Designing a nanobody against a cellobiose-specific PTS IIA component

The target is the cellobiose-specific IIA component of a PTS system from Eubacteriales.

Target sequence: MEMNEMVIFGIISNAGNARGFAYEAIEAAEKSEFEKADALLKEGHEAIGEAHKFQTEMIHAEAQGNHIEFNIILVHAQDHLMTAMSELNMAEKFIKLYRKMEEKCGGSK

Starting nanobody, numbered sequentially like the target: QVQLVESGGGLVQPGGSLRLSCAASGFISSFARIGWYRQAPGKQRELVARFVSGSTAEYADSVKGRFTISGDNAKNTVYLQMNSLKPEDTAVYYCNASRYDPDGPRTRLHYWGQGTQVTVSS

The two are predicted to dock like this:
């Protein structure tokens, strides 16, 4: 079992979880469930934190002279991480927008 | 594939304690949520306790202060420490884990264990 494969899986899976939470947070905000949306957004950030722990492990190995083989699967993992972070940031903006819409419409008219 | 195996159930007197274990065949830190549900005879399955993204614990109101969820990443195992047990805690306890498919649509994947019986009676 390759340590690189385990780290790559850890990055991909946790980035996927972060993305999942981000879209669930947007869906909650669409329904004006803003406390739920905030909690889901926080879960998304925590999942990003888990993914970063695996990335940090690779950086420490490289700094110690244990060169990490660069390959397509590692690039794929980085794409998952970067896109999940971007989508999480955008989800925060969508939640702010829905909250502002709720305030302007007064919840009725 | 992901397999979850529960253990630690049994018969215990009211006020007693039990510790349930859920051994996972994969890294528990990879799950979006992992924890415990229970189902009493004739009742719906209900949440007991779970980790959200491996760090935040959520508890049903009926078990707060009596049950504690914990995890051991090195053993890929999640535990439920059940203290001050009551007859109404009698149920089959199931381990559940979920995560998203990173390469597919936003569909949450769910995995269930087969359950372990907890019986609280005099």
């Amino acid at each position: 079992m390759e340590m690189n494969e385990m780290v790559i899986f850890g990055i991909i899976s946790n980035a996927g979880n972060a993305r999942g939470f981000a879209y669930e947070a947007i869906e909650a905000a669409e329904k004006s469930e803003f406390e739920k949306a905030d909690a889901l957004l926080k879960e998304g950030h925590e999942a990003i934190g888990e993914a970063h722990k695996f990335q940090t492990e690779m950086i420490h190995a490289e700094a110690q002279g244990n060169h990490i083989e660069f390959n397509i699967i590692l690039v794929h993992a980085q794409d998952h991480l970067m896109t999940a972070m971007s989508e999480l940031n955008m989800a925060e903006k969508f939640i702010k927008l829905y909250r502002k819409m709720e305030e302007k419409c007064g919840g009725s008219k | 594939q992901v397999q979850l195996v529960e253990s630690g159930g049994g018969l215990v007197q009211p006020g007693g304690s039990l510790r349930l274990s859920c051994a996972a065949s994969g890294f528990i830190s990879s799950f979006a949520r992992i924890g415990w549900y229970r189902q009493a005879p004739g009742k719906q399955r209900e949440l007991v306790a779970r980790f959200v993204s491996g760090s935040t614990a959520e508890y049903a109101d009926s078990v707060k202060g009596r049950f504690t969820i914990s995890g051991d990443n090195a053993k890929n195992t999640v535990y439920l420490q059940m203290n001050s047990l009551k007859p109404e805690d009698t149920a089959v306890y199931y381990c559940n884990a979920s995560r998203y498919d990173p390469d597919g649509p936003r569909t949450r994947l769910h995995y269930w264990g087969q359950g372990t019986q907890v019986t609280v009676s005099s």

Every structure and effect described here is a computed prediction that no experiment has verified.

S30Y, in the binder's CDR1: good idea or bad idea for binding?

Prediction: neither, really; binding holds about steady. Serine lies against target F9 and hydrogen-bonds through its backbone to N17. Tyrosine keeps both, adds contact with target G10, S13 and F54, and hydrogen-bonds to the M6 backbone. However, binder V52 and S53 lose touch with target E43 and E46, which may cancel the gain. The starting design remains the baseline.

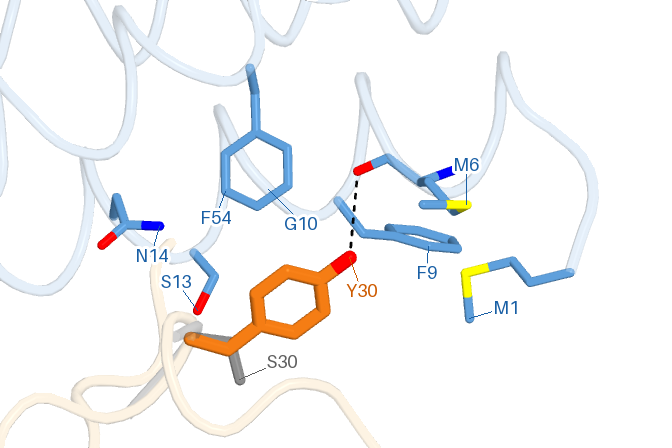
S30Y near target M6, F9, S13 and F54, with the old side chain gray, the new one orange and target residues blue. Dashes in these pictures mark polar contacts in a single prediction; the description keeps to bonds found in a majority of the models.

What is the verdict on A32N in CDR1: tighter, looser or the same binding?

Prediction: much looser. Alanine rests against target N17 and F21, and a larger, polar side chain may not fit there. The variant has no reliable modelled pose to confirm this. A32 stays.

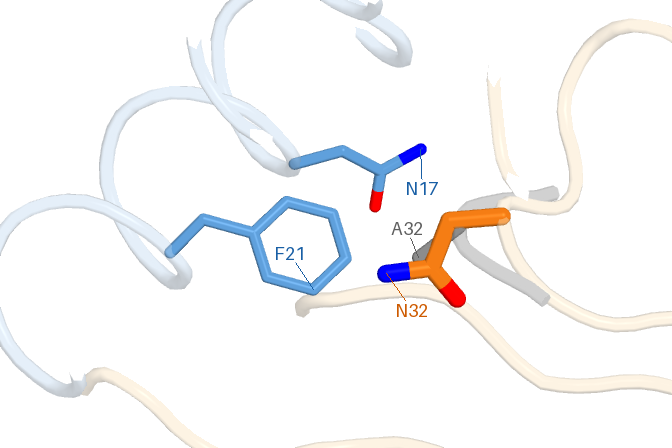
A32N beside target N17 and F21.

Does S30P make this nanobody a better binder?

Prediction: no, a worse one. The model cannot place this variant with confidence. Serine and tyrosine both make a backbone hydrogen bond to target N17, which proline, rigid and lacking an amide hydrogen, could disturb. S30 stays.

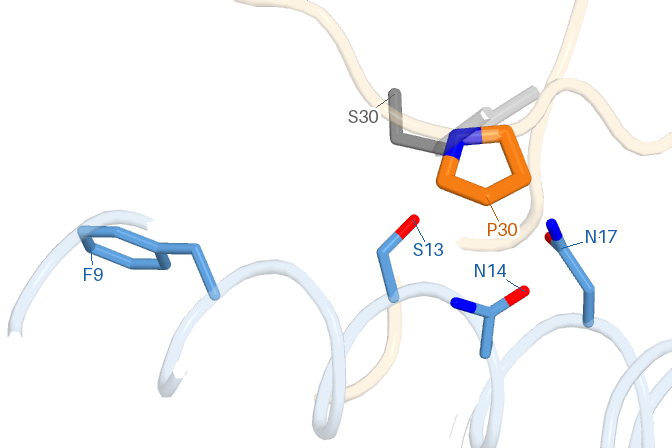
S30P with target F9, S13, N14 and N17.

Does the CDR1 variant S29R lose or gain affinity relative to the baseline?

Prediction: it gains a great deal. Serine only grazes target N14 and F54. Arginine lies along F54, forms salt bridges with E50 and E57, and hydrogen-bonds through its backbone to N14. A long, positive side chain seems well matched to an aromatic ring flanked by acids. S29R joins the baseline.

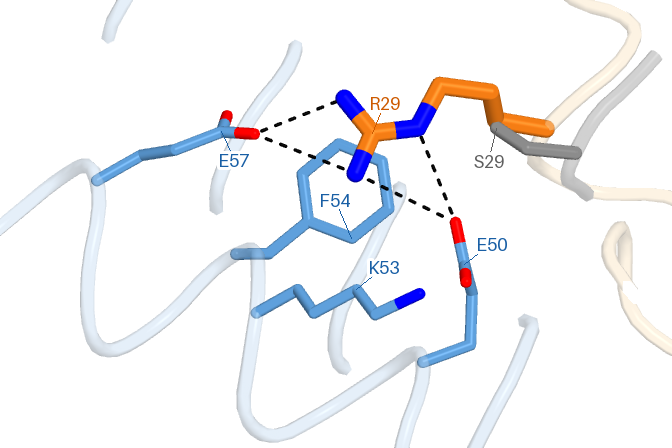
S29R among target E50, K53, F54 and E57.

Is R106N, in CDR3, affinity-enhancing, affinity-reducing or neutral?

Prediction: about neutral. Arginine and asparagine both lean on target Y23, which suggests that this contact needs neither length nor charge. The baseline keeps R106.

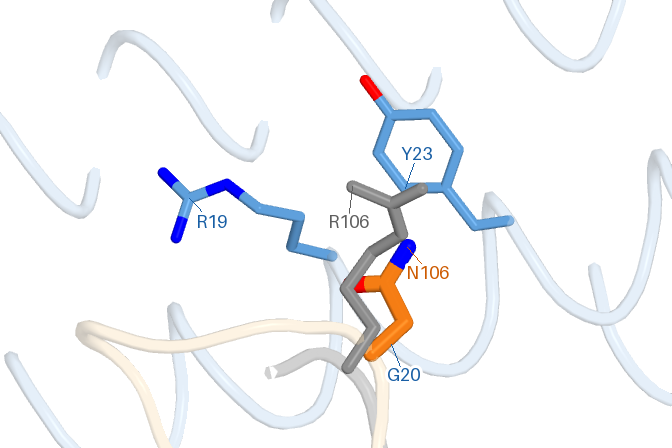
R106N near target R19, G20 and Y23.

How about T56R in CDR2: good idea or bad?

Prediction: good idea; affinity rises. Threonine hydrogen-bonds to target E46. Arginine makes a salt bridge there instead and nestles against both E46 and K42. These gains apparently outweigh having the positive charge of K42 close by. T56R is carried forward.

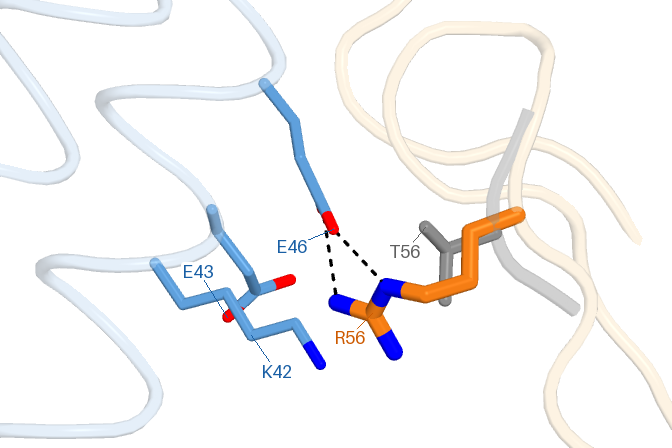
T56R beside target K42, E43 and E46.

Take R33G in CDR1 together with S53R in CDR2: tighter, looser or the same?

Prediction: much looser. Glycine gives up the salt bridge from binder R33 to target E43, though binder R50 picks up that partner. At position 53, contact with target E46 gives way to a salt bridge with E50, and binder R56 no longer lies snugly against E46. New charge pairs evidently do not guarantee a gain, but the blame cannot be divided between the substitutions. Neither is kept.

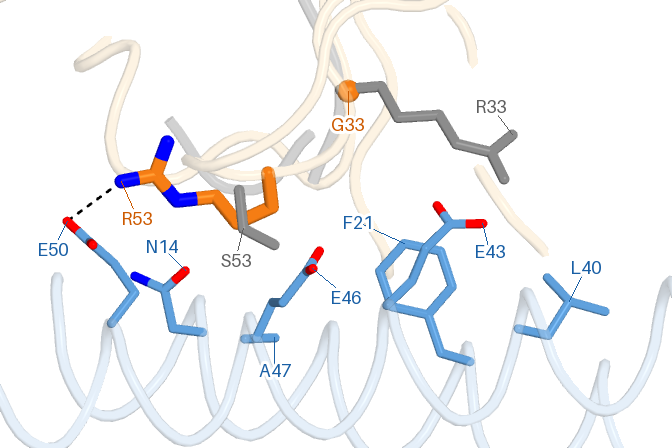
S53R and R33G with target F21, E43, E46 and E50.

Does R99T, in CDR3, make a better binder?

Prediction: no, it is hardly different. Arginine merely brushes target F9 and N17, and threonine just brushes N17, so there is probably little to lose. Binder Y100 gives up some contact with target E24 at no evident cost. R99 stays.

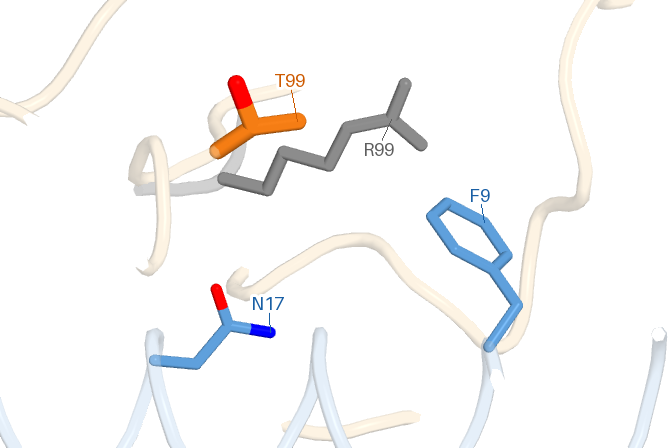
R99T near target F9 and N17.

Does the CDR3 variant P102I lose or gain affinity?

Prediction: neither, to any clear degree. Both nonpolar side chains sit against target I12. Around them the loop trades contacts: binder P105 meets target R19, binder R106 moves away from R19 and switches its salt bridge from E87 to E27, and binder D103 loses a hydrogen bond to target H80. The exchanges seem to even out, and P102 stays.

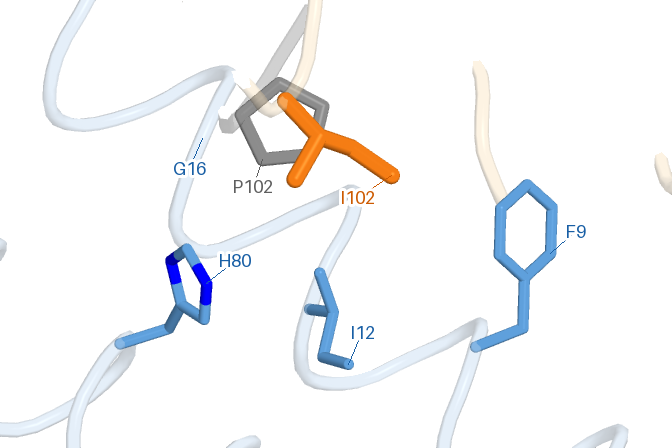
P102I with target F9, I12, G16 and H80.

How would you classify S53H: affinity-enhancing, affinity-reducing or neutral?

Prediction: affinity-reducing. Serine touches only target E46, whereas histidine also reaches F21, E43 and A47 and hydrogen-bonds to the side chain and backbone of E43. But binder V52 loses E43, and binder R56 leaves target K42. The ring may win its contacts by displacing its neighbors. S53 stays.

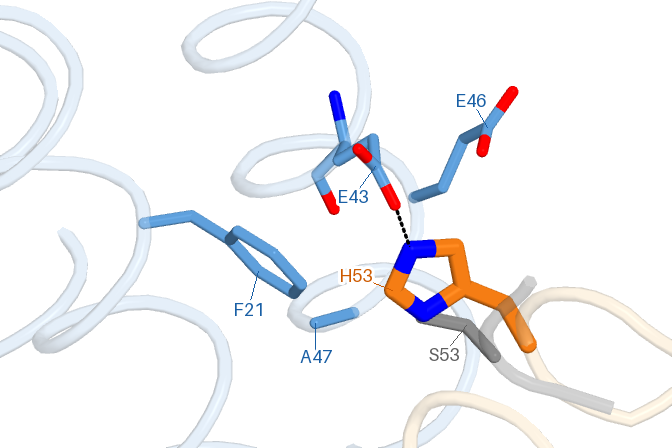
S53H among target F21, E43, E46 and A47.

R56K with R99N: good idea or bad?

Prediction: bad idea; binding drops sharply. Lysine keeps the charge, yet holds no lasting contact where arginine engaged target K42 and E46. Asparagine gains a hydrogen bond to target N17, and binder S53 and P102 gain bonds to E46 and R19. Meanwhile binder F27 shifts from target F9 to V7, binder S30 leaves F9, and binder V52 leaves E43. Losing the arginine at 56 is a plausible cause, but neither substitution is tested alone. The baseline stands.

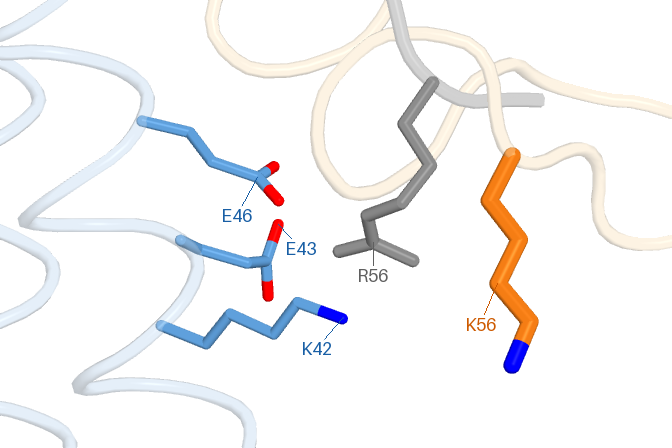
R56K beside target K42, E43 and E46.

Your verdict on R56Y combined with Y100R in CDR3: tighter, looser or the same?

Prediction: looser. Tyrosine at 56 still touches target K42 and E46 but cannot form the salt bridge. Arginine at 100 keeps the backbone hydrogen bond to target N17 and the contact with G20, while losing the ring's fit against N17, F21 and E24 and its hydrogen bond to E24. Binder R106 also loses its salt bridge to target E87. Either substitution could be responsible, and both are dropped.

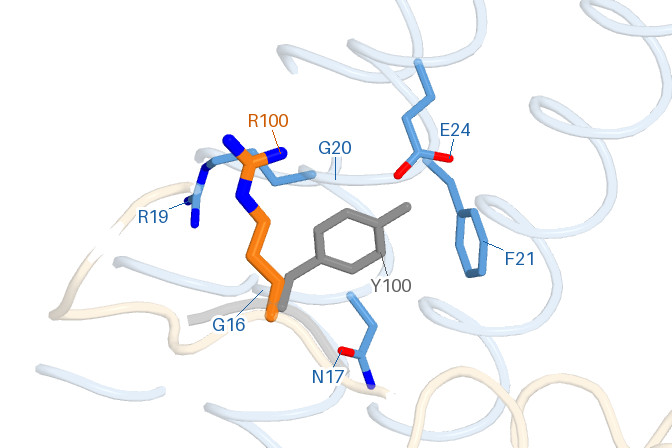
Y100R with target N17, G20, F21 and E24.

Does R29M make a better binder?

Prediction: no, a far worse one, with no dependable pose. Methionine is long and flexible but uncharged, so it cannot replace arginine's salt bridges to target E50 and E57. Reach alone appears insufficient, and R29 stays.

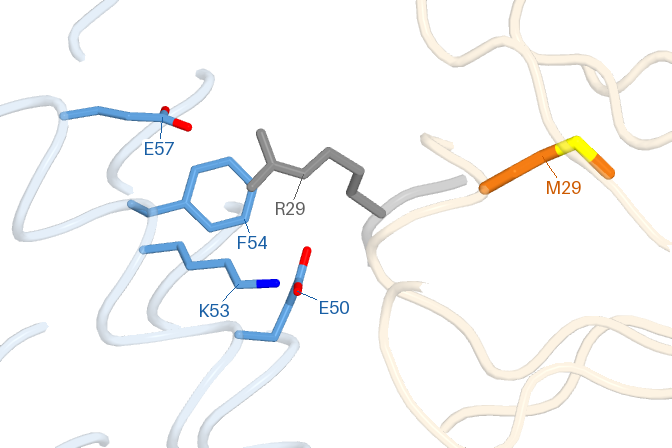
R29M, laid onto the earlier design's pose, near target E50, K53, F54 and E57.

Does S30Y paired with V52T in CDR2 lose or gain affinity relative to the baseline?

Prediction: it gains. Tyrosine keeps the backbone bond to target N17, covers F9, G10 and S13, and hydrogen-bonds to the M6 backbone, while binder F27 lets go of F9. Threonine, shaped much like valine, retains contact with target E43 and adds a hydrogen bond to E46. Binder E58 also ends up farther from the like-charged E43. S30Y was neutral on an earlier baseline and V52T is never tried alone, so the credit belongs to the pair. Both are carried forward.

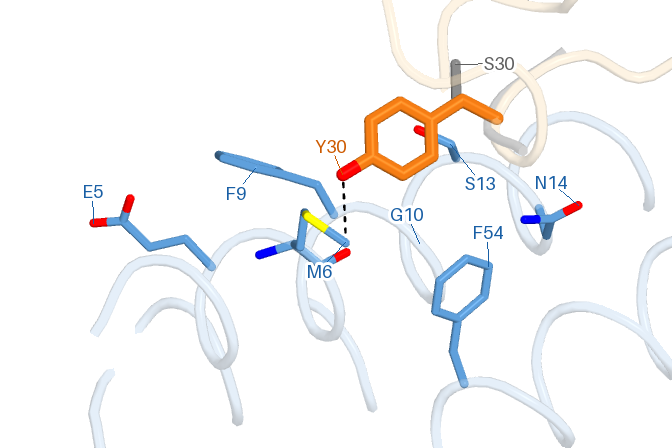
S30Y with target M6, F9, G10 and S13.

Is R29Y with P102L affinity-enhancing, affinity-reducing or neutral?

Prediction: strongly affinity-reducing. Tyrosine still meets target F54 but loses the salt bridges to E50 and E57 and the backbone bond to N14, and binder F27 comes off F54. Leucine keeps target I12 and adds G16, while binder R106 settles against target R19. Given the methionine result, position 29 is the likelier culprit, though this variant does not isolate it. Neither substitution is kept.

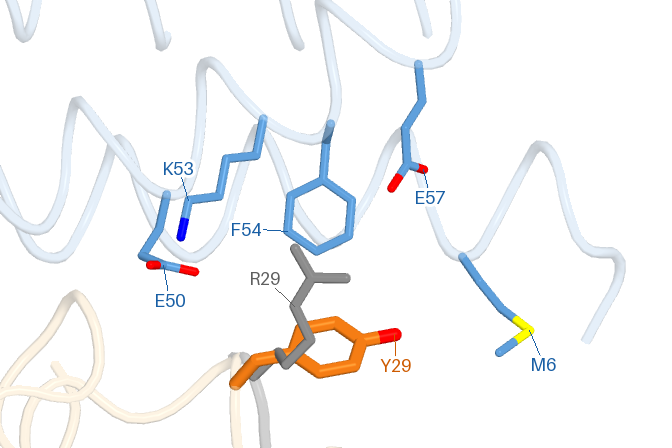
R29Y among target E50, K53, F54 and E57.

And S53H on the current baseline: good idea or bad?

Prediction: bad idea; binding drops. Serine now touches target E46 and A47. Histidine keeps these, reaches E50 and hydrogen-bonds to N14. The contacts do not explain the loss, although a second setback for histidine suggests that this site prefers something small. S53 stays.

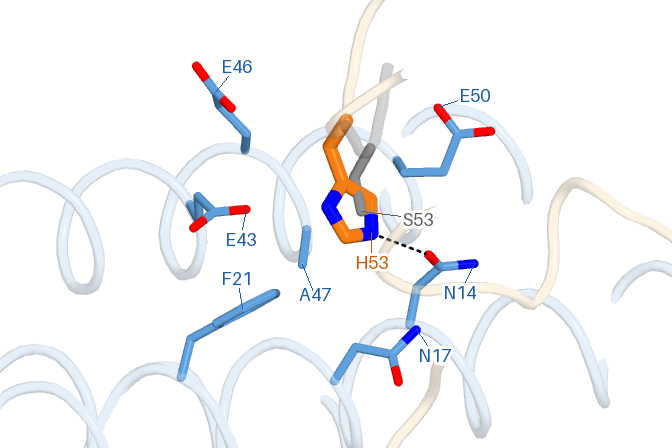
S53H with target N14, E46, A47 and E50.

What is the verdict on D103E in CDR3: tighter, looser or the same?

Prediction: about the same. In this baseline, aspartate only skims target H76 and H80, while the longer glutamate hydrogen-bonds to both. The cost of pinning down a flexible, well-hydrated side chain may offset those bonds. D103 stays.

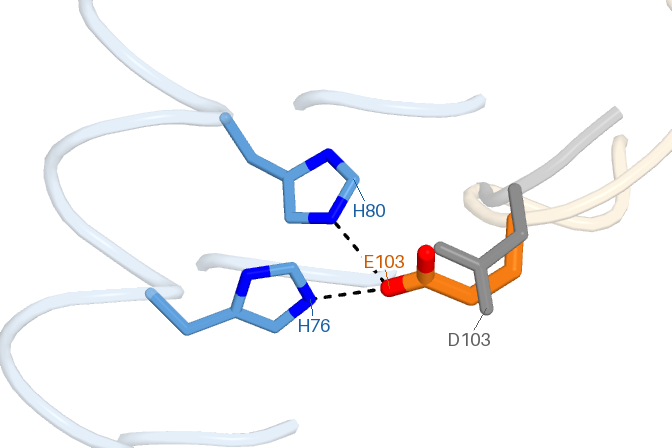
D103E beside target H76 and H80.

The best design overall carries S29R, S30Y, V52T and T56R. It has a confidently modelled interface and is predicted to bind far better than the starting nanobody.

Final sequence: QVQLVESGGGLVQPGGSLRLSCAASGFIRYFARIGWYRQAPGKQRELVARFTSGSRAEYADSVKGRFTISGDNAKNTVYLQMNSLKPEDTAVYYCNASRYDPDGPRTRLHYWGQGTQVTVSS

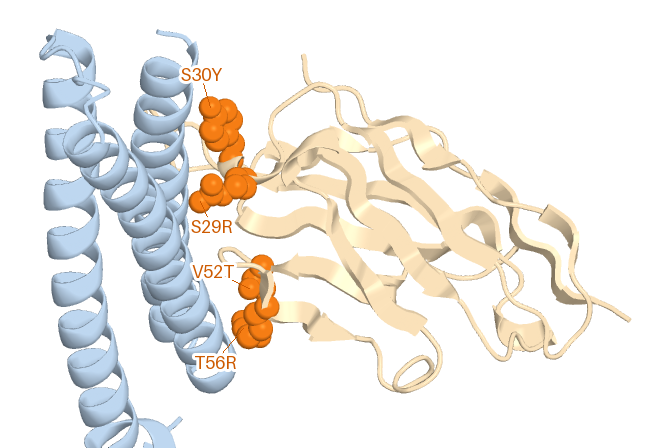
The final complex, with the target pale blue, the binder pale orange and the side chains that differ from the start as orange spheres.

So what does this target want from a binder? Above all, the predictions favor arginines facing its acidic helical surface. Binder R29, the largest gain, bridges target E50 and E57 over F54, and binder R56 pairs with target E46. Binder R33 and R108 make salt bridges to target E43 and E24, though neither is tested alone.

Around these charges, the predictions favor a small alanine at binder position 32 against target N17 and F21, and serine at 53. Tyrosine at 30, over target F9, helps in combination with threonine at 52, whose hydroxyl reaches E46. The favored design also retains binder F27 against target M6 and F54, and binder Y100 along target N17, G20, F21 and E24. Binder positions 99, 102, 103 and 106 each tolerate a substitution with little predicted effect.

The predictions argue against uncharged residues at 29, proline at 30, asparagine at 32 and bulky residues at 53. They also urge caution in replacing R56, even with lysine, since both variants that do so fare worse, albeit alongside other substitutions. Extra contacts alone are a poor guide here, especially when neighboring residues lose theirs.